The target was the glycoside-hydrolase family GH114 TIM-barrel domain-containing protein from Fusobacterium nucleatum.

Target sequence: MKKEDLKTKFVSELLPSFNADKLYEAIKDYNDEDINSLDEVKNFLCFLNPENFSDIDEYYQALKNTNYDLLLVEVSYKNAFFTKEQIEDLKIKNNGGKRIVVAYLSIGEAENYRFYWNKKWNKKRPDWIIEESENWEGNYIVKYWSPEWKDIIKEYQKKLDEIEVDGYLLDTVDTYRYFEENYKGTVIN

Starting antibody Fv, numbered sequentially along each chain: VH: EVQLQQSGAELVRPGSSVKISCKGSGYTFTNSIMNWVKQRPGQGLEWIGQILPVFDFVNYNGKFKGKATLTADKSSSTAYMQLSSLTSEDSAVYFCASTPLSRQKGMEFWGQGTSVTVSS VL: DIVLTQSPASLTVSLGQRATISCRASESVDFGGINNLHWYQQKPGQPPKLLIYRAKKLASGIPARFSGSGSRTDFTLTINPVEADDVATYYCQQALQIPQTFGGGTKLEIK

Backbone model:
């Protein structure tokens, strides 16, 4: 399928009952400028839950077909990361301008849907995985100082670097608060 | 437990400005999207915009561009909305509402609201 | 802008009966199979409270008698059975396009 044919067909098939003029306006970006630094960003997409896409290519195409100045997104689908080529393509807005691609990385909680999650842990967790978060299903409080967890984070960071994302957002940086509240007097820094 | 604490009620004159604060606790403020929502007396809800504090990125409702300015202070875990050139149409309750990044479950946590009254 | 039309504007039901609230979007709120449509409950003098996210997922701490259904442009919030604590105004909201928008609200009363 040629690039031009895909774009025209994709728009037509996604919104068959949609007014064509309104669709053009809805996907029309407020700017087509190249974004070369964070201070130039005027809008952003945050999308971290791709599980309802049918496959990784459908997810990739949905992101590619946007004009946001910055994508803060999940860069994997099930057990596969986007390729370096896909990330490079995502650094171009649908309208042709350059944009920034930022990956999500949780460093204070383990997530049971990630590539590093061992299915055996669903039955018997290692001692460095404490308990499921009260607020976030599928997220587990970890001993963030554990050598096992640090090795997982290093591997994750290496995978992100290999596909050449522009950066990553480090999430769950407040896990130390759990240990201060539940284990008073424990040195955790 | 997540808590969003907004600044108190404001009684202001037409043409002036007001800055409303929303202080978050019990979560990582920098990594959650903070939304702002307007509700005029006896009326529905209207989305003003949102800010992602880690990068200070803002999405605005075009209706509020020039009226509202969203900022955040990461060191104090506080989001701000400034309303300028106030008129009687700006008299409303303004809510902040947080969407944590990891789940994106809509506006999961809400502040108590800040009443702004614009009168001569 | 995506306009969300709620119906009815108000409804009155008996305790223990089923309440059904409709939200119709002027454009699809689907993005890659994910419907960016949320439901909120608001009682007088209180902020809104999230009930249902992404059309049908139950928010934390919300009783199972609340449920959501629908896709693309047509969505339904169902309360079954209705309890006294459910007297409130209910809003749908889309988060697909900027500006995000809310429906006009549906006021639920008990007979």
């Amino acid at each position: 399928m040629k690039k031009e044919d895909l774009k025209t067909k994709f728009v037509s098939e996604l919104l068959p009952s949609f007014n064509a003029d309104k669709l053009y306006e809805a996907i029309k970006d407020y700017n087509d400028e190249d974004i070369n630094s964070l201070d130039e960003v005027k809008n952003f997409l945050c999308f971290l839950n791709p599980e309802n896409f049918s496959d990784i290519d459908e997810y990739y195409q949905a992101l590619k077909n946007t004009n946001y100045d910055l994508l803060l997104v999940e860069v994997s689908y099930k057990n596969a990361f986007f390729t370096k080529e896909q990330i490079e393509d995502l650094k171009i807005k649908n309208n042709g301008g350059k944009r920034i691609v930022v990956a999500y990385l949780s460093i204070g909680e383990a997530e049971n849907y990630r590539f590093y999650w061992n299915k055996k842990w669903n039955k018997k967790r290692p001692d460095w995985i404490i308990e499921e978060s009260e607020n976030w299903e599928g997220n587990y409080i970890v001993k963030y100082w554990s050598p096992e967890w640090k090795d997982i984070i290093k591997e994750y960071q290496k995978k992100l670097d290999e596909i050449e994302v522009d950066g990553y957002l480090l999430d769950t940086v407040d896990t130390y608060r759990y240990f201060e509240e539940n284990y008073k007097g424990t040195v955790i820094n | 437990e997540v808590q969003l604490q907004q600044s108190g009620a404001e009684l202001v004159r037409p043409g002036s400005s007001v800055k409303i604060s929303c202080k978050g606790s019990g979560y990582t403020f920098t990594n959650s999207i903070m939304n702002w929502v307007k509700q005029r007396p006896g009326q529905g809800l209207e989305w003003i915009g949102q800010i992602l504090p880690v990068f200070d990125f803002v999405n605005y409702n075009g209706k509020f561009k020039g009226k509202a300015t969203l900022t955040a202070d990461k060191s104090s875990s506080t989001a701000y909305m400034q309303l300028s050139s106030l008129t009687s149409e700006d008299s409303a309750v303004y809510f902040c509402a947080s969407t944590p990044l990891s789940r994106q479950k809509g506006m999961e946590f809400w502040g108590q609201g800040t009443s702004v009254t614009v009168s001569s | 802008d995506i306009v969300l039309t709620q119906s009815p504007a108000s409804l009155t039901v008996s305790l223990g009966q089923r309440a059904t609230i409709s939200c119709r979007a002027s454009e699809s709120v689907d993005f890659g199979g994910i419907n960016n449509l949320h439901w909120y409950q608001q009682k007088p003098g209180q902020p809104p409270k999230l009930l249902i996210y992404r059309a049908k997922k139950l928010a934390s701490g919300i009783p199972a008698r609340f449920s959501g259904s629908g896709s693309r442009t047509d969505f339904t919030l169902t309360i079954n059975p209705v309890e006294a604590d459910d007297v409130a105004t209910y809003y749908c909201q889309q988060a697909l396009q900027i500006p995000q928008t809310f429906g006009g609200g549906t006021k639920l009363e008990i007979k």

All structures and binding outcomes here were computed predictions, and none was measured.

In round 1, the heavy L52Y and V58P variant was a weaker predicted binder than the starting design, which remained the reference. L52 in CDR-H2 had rested against target F44, while V58 only grazed target K42, N43 and F44. The variant could not be placed reliably. Tyrosine may have crowded F44, or proline may have distorted the loop.

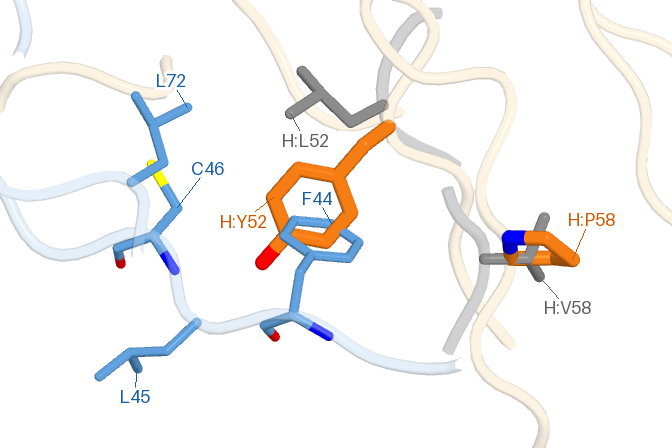
Heavy L52Y and V58P are laid onto the earlier pose near target F44, L45 and C46, with old side chains gray, new ones orange and target residues blue. Here and below, any dashes link polar atoms that lie close in one sampled model; only those that persist from model to model count as bonds in the text.

In round 2, heavy L52V and F55I loosened the predicted grip, and both were dropped. L52 and F55 had made hydrophobic contacts with target F44 and L38, respectively, and the variant's pose was uncertain. The shorter, beta-branched replacements kept the nonpolar character but perhaps lacked the reach.

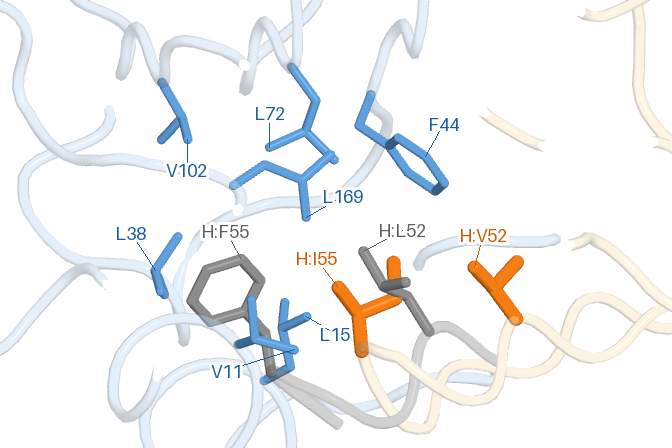
Heavy F55I and L52V are shown with target L38, F44 and L169.

In round 3, heavy N59S with F109Y was inconsequential for predicted binding, so the reference stood. N59 had lain against target F44 and hydrogen-bonded to its backbone, whereas serine merely brushed target K42. Heavy 109 made no lasting contact in either form. As the pose shifted, heavy L101 left target L72 and L169, and light F31 gained target L45 and T66, possibly offsetting the losses.

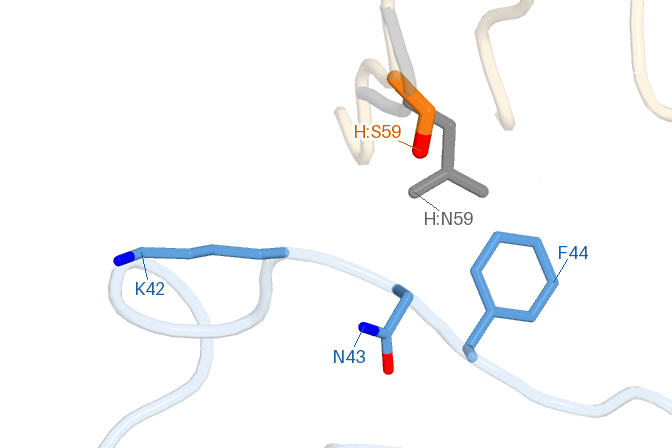
Heavy N59S is shown with target K42, N43 and F44.

In round 4, the heavy S102H and R103L variant was a stronger predicted binder and became the reference. In CDR-H3, S102 had touched target Y104. In a shifted pose, histidine kept that contact, reached target W136 and hydrogen-bonded to target D171. L103 lay against W136 as arginine had. A polar ring plausibly suited this mix of aromatic and acidic neighbors, though neither edit was tested alone.

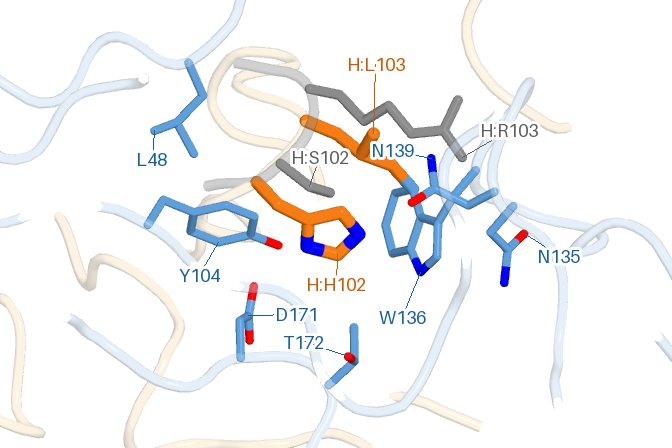
Heavy S102H and R103L are shown with target Y104, W136 and D171.

In round 5, heavy Q104Y and light G32F made the modelled grip much looser, and the reference was kept. Q104 had skimmed target C46, L48 and N49, and G32 in CDR-L1 had skimmed target N52 and F53. No dependable pose emerged. Either ring might have lacked room, and replacing glycine could also have restricted the light-chain loop.

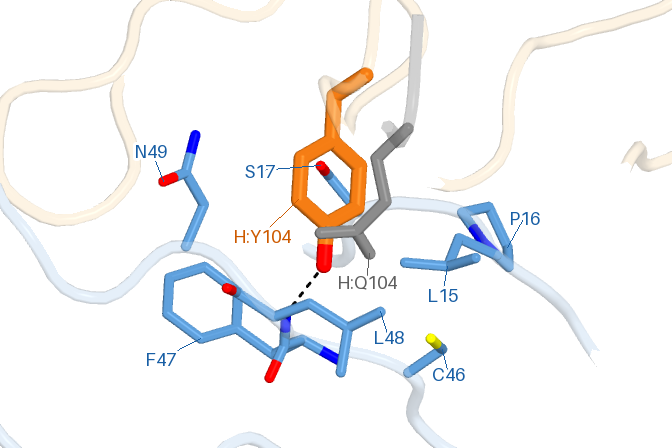
Heavy Q104Y is shown with target C46, L48 and N49.

In round 6, heavy F57W and L103A with light G32S were very harmful to predicted binding and were discarded. F57 had nestled among target L38, V41, F44 and L70, L103 had covered target W136, and G32 had made only glancing contact. With the pose unresolved, an oversized tryptophan, lost cover on W136 and a stiffer CDR-L1 were all possible causes.

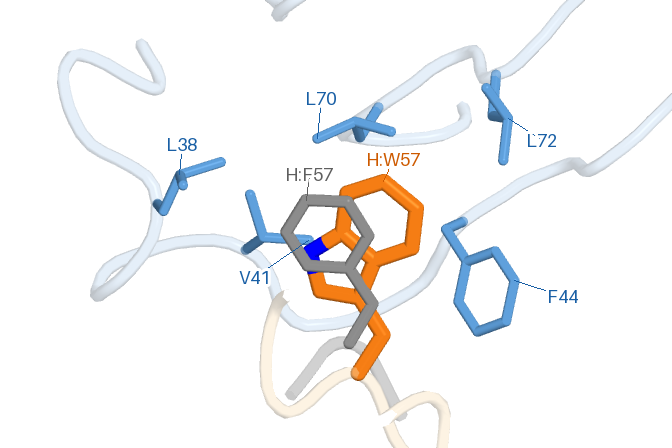
Heavy F57W is shown with target L38, V41, F44 and L70.

In round 7, the heavy H102L and light G32F variant was a far weaker predicted binder than the reference and was set aside. Leucine could not reproduce histidine's hydrogen bond to target D171, but there was no trustworthy pose to inspect. This was another setback involving G32, which cast suspicion on replacing that glycine.

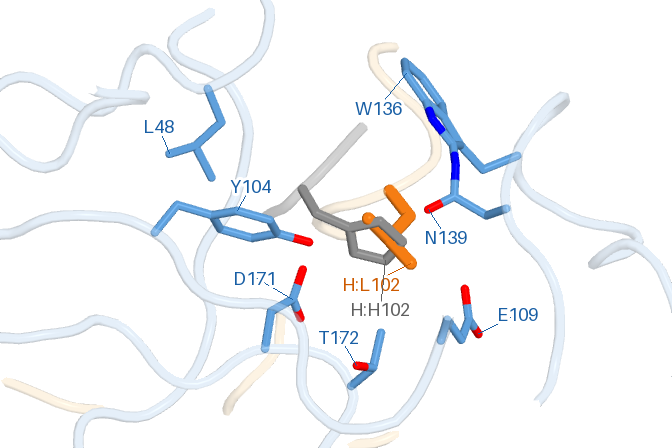
Heavy H102L is shown with target Y104, W136 and D171.

In round 8, heavy F55P with light F31L and I98V greatly loosened the predicted grip, and none was retained. F55 had contacted target L169, F31 had met target F47, F53 and A62, and I98 in CDR-L3 had touched target D29. The variant found no convincing placement. Each edit shrank a hydrophobic side chain, which may have left too little buried surface.

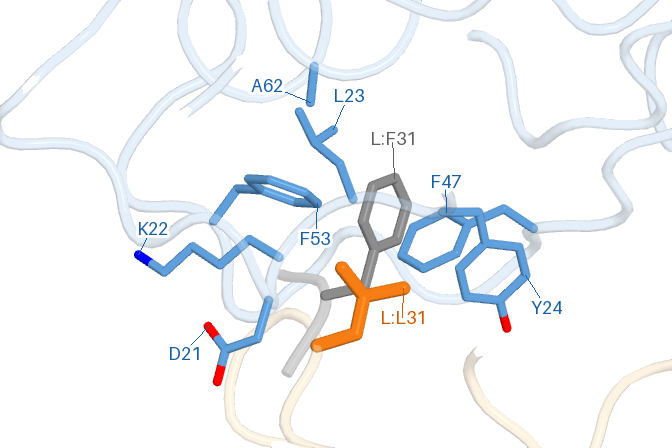
Light F31L is shown with target F47, F53 and A62.

In round 9, heavy F57I, L103R and Q104Y were highly beneficial for computed binding and were carried into a new reference. I57 kept phenylalanine's contacts with target V41, F44 and L70 but gave up L38. The restored R103 still lay against target W136, and Y104 only brushed target N49 and W136. Isoleucine may have fitted its hydrophobic patch more comfortably, but the contacts did not explain so large a gain. Q104Y, also present in round 5, was evidently acceptable in this combination.

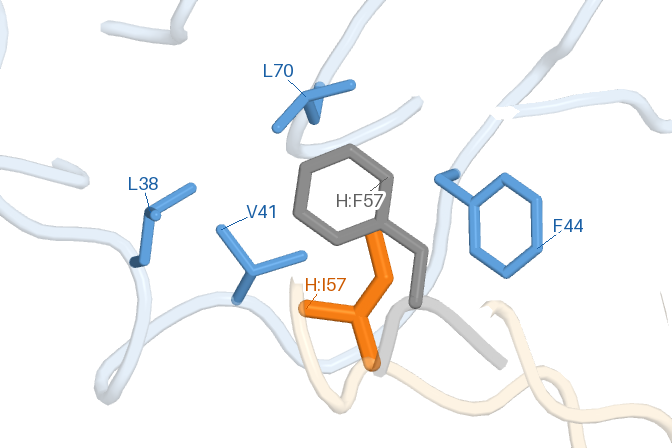
Heavy F57I is shown with target L38, V41, F44 and L70.

In round 10, the heavy L52F, F55A and N59D variant was a much weaker predicted binder, leaving the reference unchanged. L52 had touched target F44, F55 had touched target L38, and N59 had lain along target N43 and F44, bonding to the F44 backbone. No reliable pose remained. Alanine removed a hydrophobic ring, phenylalanine added bulk, and aspartate lacked asparagine's hydrogen-bond donor, any of which could have mattered.

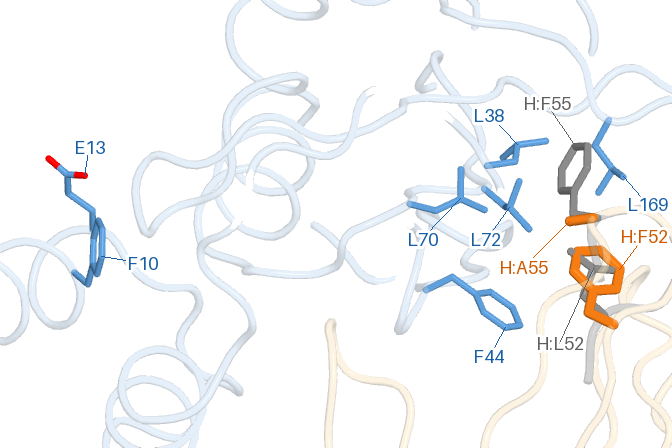
Heavy F55A and L52F are shown with target L38, F44 and L169.

In round 11, heavy Y27F and L52H left the modelled grip far looser and were not adopted. Y27 in CDR-H1 had bonded to target R177 through its backbone, which phenylalanine could in principle also do. That made the polar histidine beside target F44 the likelier cause, although the variant's placement was too uncertain to confirm it.

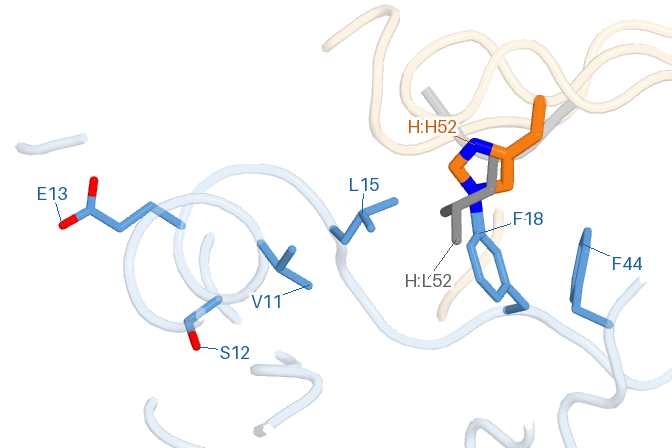
Heavy L52H is shown with target L15, F18 and F44.

In round 12, heavy T28N, L101D and H102L benefited predicted binding, and this variant became the reference. The pose shifted and CDR-H3 exchanged partners. L101 had contacted target L169 and D171, whereas D101 lay against target W136 and hydrogen-bonded to it. Heavy 102, by then touching target T172 as histidine, moved onto target C46 and L169 as leucine. Heavy R103 gained target L48 and a salt bridge with target E111, while N28 lost threonine's hydrogen bond to target D174. Leucine at 102 may have worked here, unlike in round 7, because it took over the hydrophobic role of 101 or because light G32 was intact.

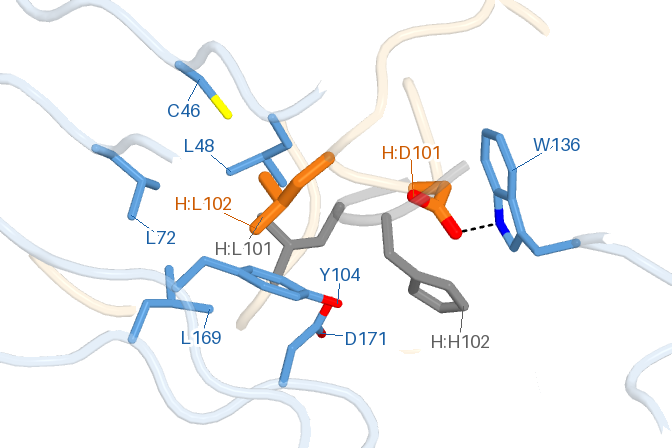
Heavy H102L and L101D are shown with target C46, W136 and L169, with the old binder laid onto the new pose.

In round 13, the heavy F55Y and N59F plus light F31W variant was a far weaker predicted binder, and the reference held. Y55 kept target L38 and L169 and bonded to the target Y168 backbone, but lost target V102. F59 spread across target V41 to F44 without the backbone hydrogen bond. W31 traded target I27 for L45, F53 and T66. Meanwhile, heavy L52 and I57 both lost target F44, and I57 exchanged target L70 for L38. The larger side chains seemed to have gained contacts at the expense of the fit around F44.

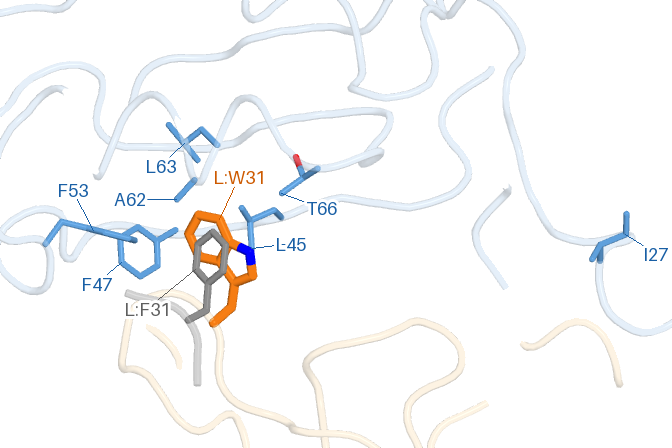
Light F31W is shown with target I27, F47, F53 and A62.

In round 14, heavy D101W and light G33T sharply loosened the computed grip and were rejected. W101 gave up aspartate's hold on target W136 and only grazed target N135. T33 hydrogen-bonded to target N52, which glycine had just skimmed, and light E27 gained a salt bridge with target K22. However, the shifted pose separated heavy R103 from target L48, light F31 from target A62 and light R54 from target N49. The new polar contacts apparently did not compensate.

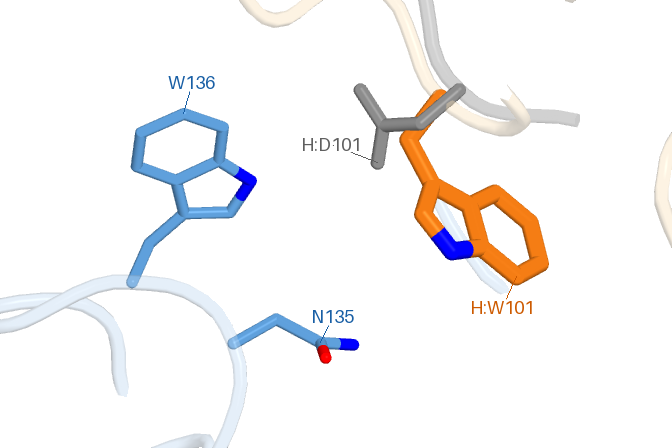
Heavy D101W is shown with target N135 and W136.

In round 15, heavy D101L with light F31L and G32F was very harmful to predicted binding, so the reference stayed. L101 contacted target C46 instead of bonding to W136. L31 made only faint contacts, while F32 took over target F47, A62 and L63 and added F18, L45 and F53. In the altered pose, heavy F55 lost target V102, I57 lost target L70 and N59 lost target N43. Moving the ring along CDR-L1 may have pulled the heavy chain out of register.

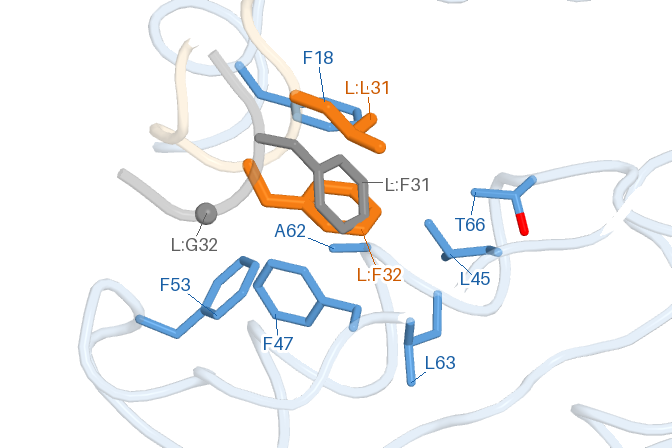
Light G32F and F31L are shown with target F47, F53, A62 and L63.

In round 16, the heavy D101W and light I98E variant was a much weaker predicted binder than the reference and was dropped. D101 had bonded to target W136, while I98 had rested on target Y30 and made backbone hydrogen bonds to target K28 and Y30. The variant's pose was unresolved. Losing aspartate was a cause consistent with rounds 14 and 15, though a charge against Y30 might also have hurt.

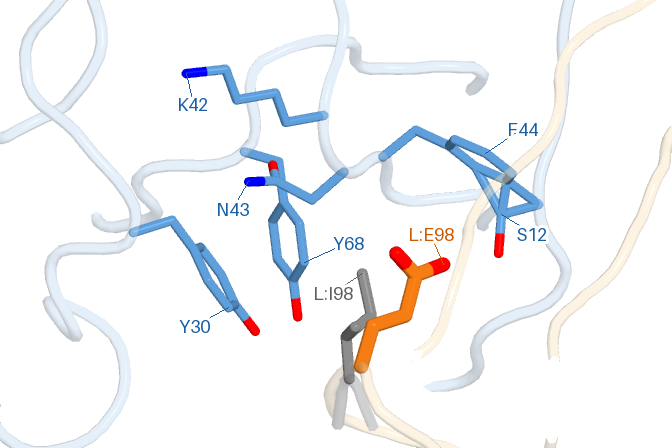
Light I98E is shown with target Y30, F44 and Y68.

The best design was the round 12 variant, with a confidently modelled interface and far stronger predicted binding than the start. It carried heavy T28N, F57I, L101D, S102L and Q104Y, with the light chain unchanged.

Final sequence: VH: EVQLQQSGAELVRPGSSVKISCKGSGYNFTNSIMNWVKQRPGQGLEWIGQILPVFDIVNYNGKFKGKATLTADKSSSTAYMQLSSLTSEDSAVYFCASTPDLRYKGMEFWGQGTSVTVSS VL: DIVLTQSPASLTVSLGQRATISCRASESVDFGGINNLHWYQQKPGQPPKLLIYRAKKLASGIPARFSGSGSRTDFTLTINPVEADDVATYYCQQALQIPQTFGGGTKLEIK

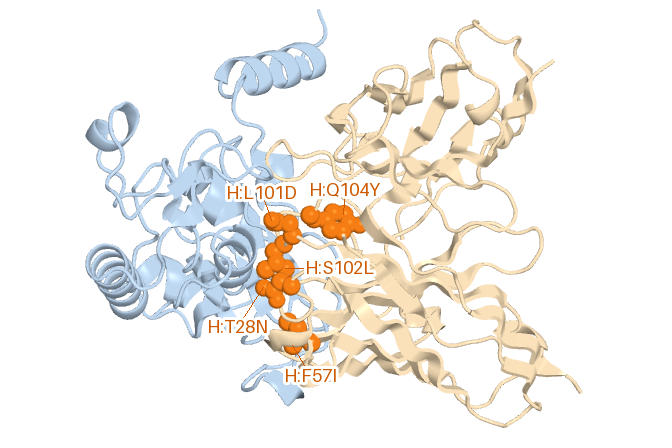
The final complex is shown with the target pale blue, the binder pale orange and the side chains that differ from the start as orange spheres.

Overall, the predictions favored closely fitted hydrophobic side chains around target F44 and its neighbors: leucine at heavy 52, isoleucine at heavy 57, and phenylalanine at heavy 55 against target L38, V102 and L169. Asparagine at heavy 59 added a backbone hydrogen bond, although serine was tolerated in one pairing. In CDR-H3, they favored aspartate at 101 for target W136, leucine at 102 for target C46 and L169, and arginine at 103 for target W136 and E111. On the light chain, they favored phenylalanine at 31 against target F47, A62 and L63, glycine at 32, and isoleucine at 98 against target Y30.

The predictions disfavored added bulk around target F44, replacement of heavy L52 or F55, loss of heavy D101 once CDR-H3 had rearranged, and changes at light 31 to 33. Because every round combined edits, these preferences were inferred from combinations and were not established for any single position.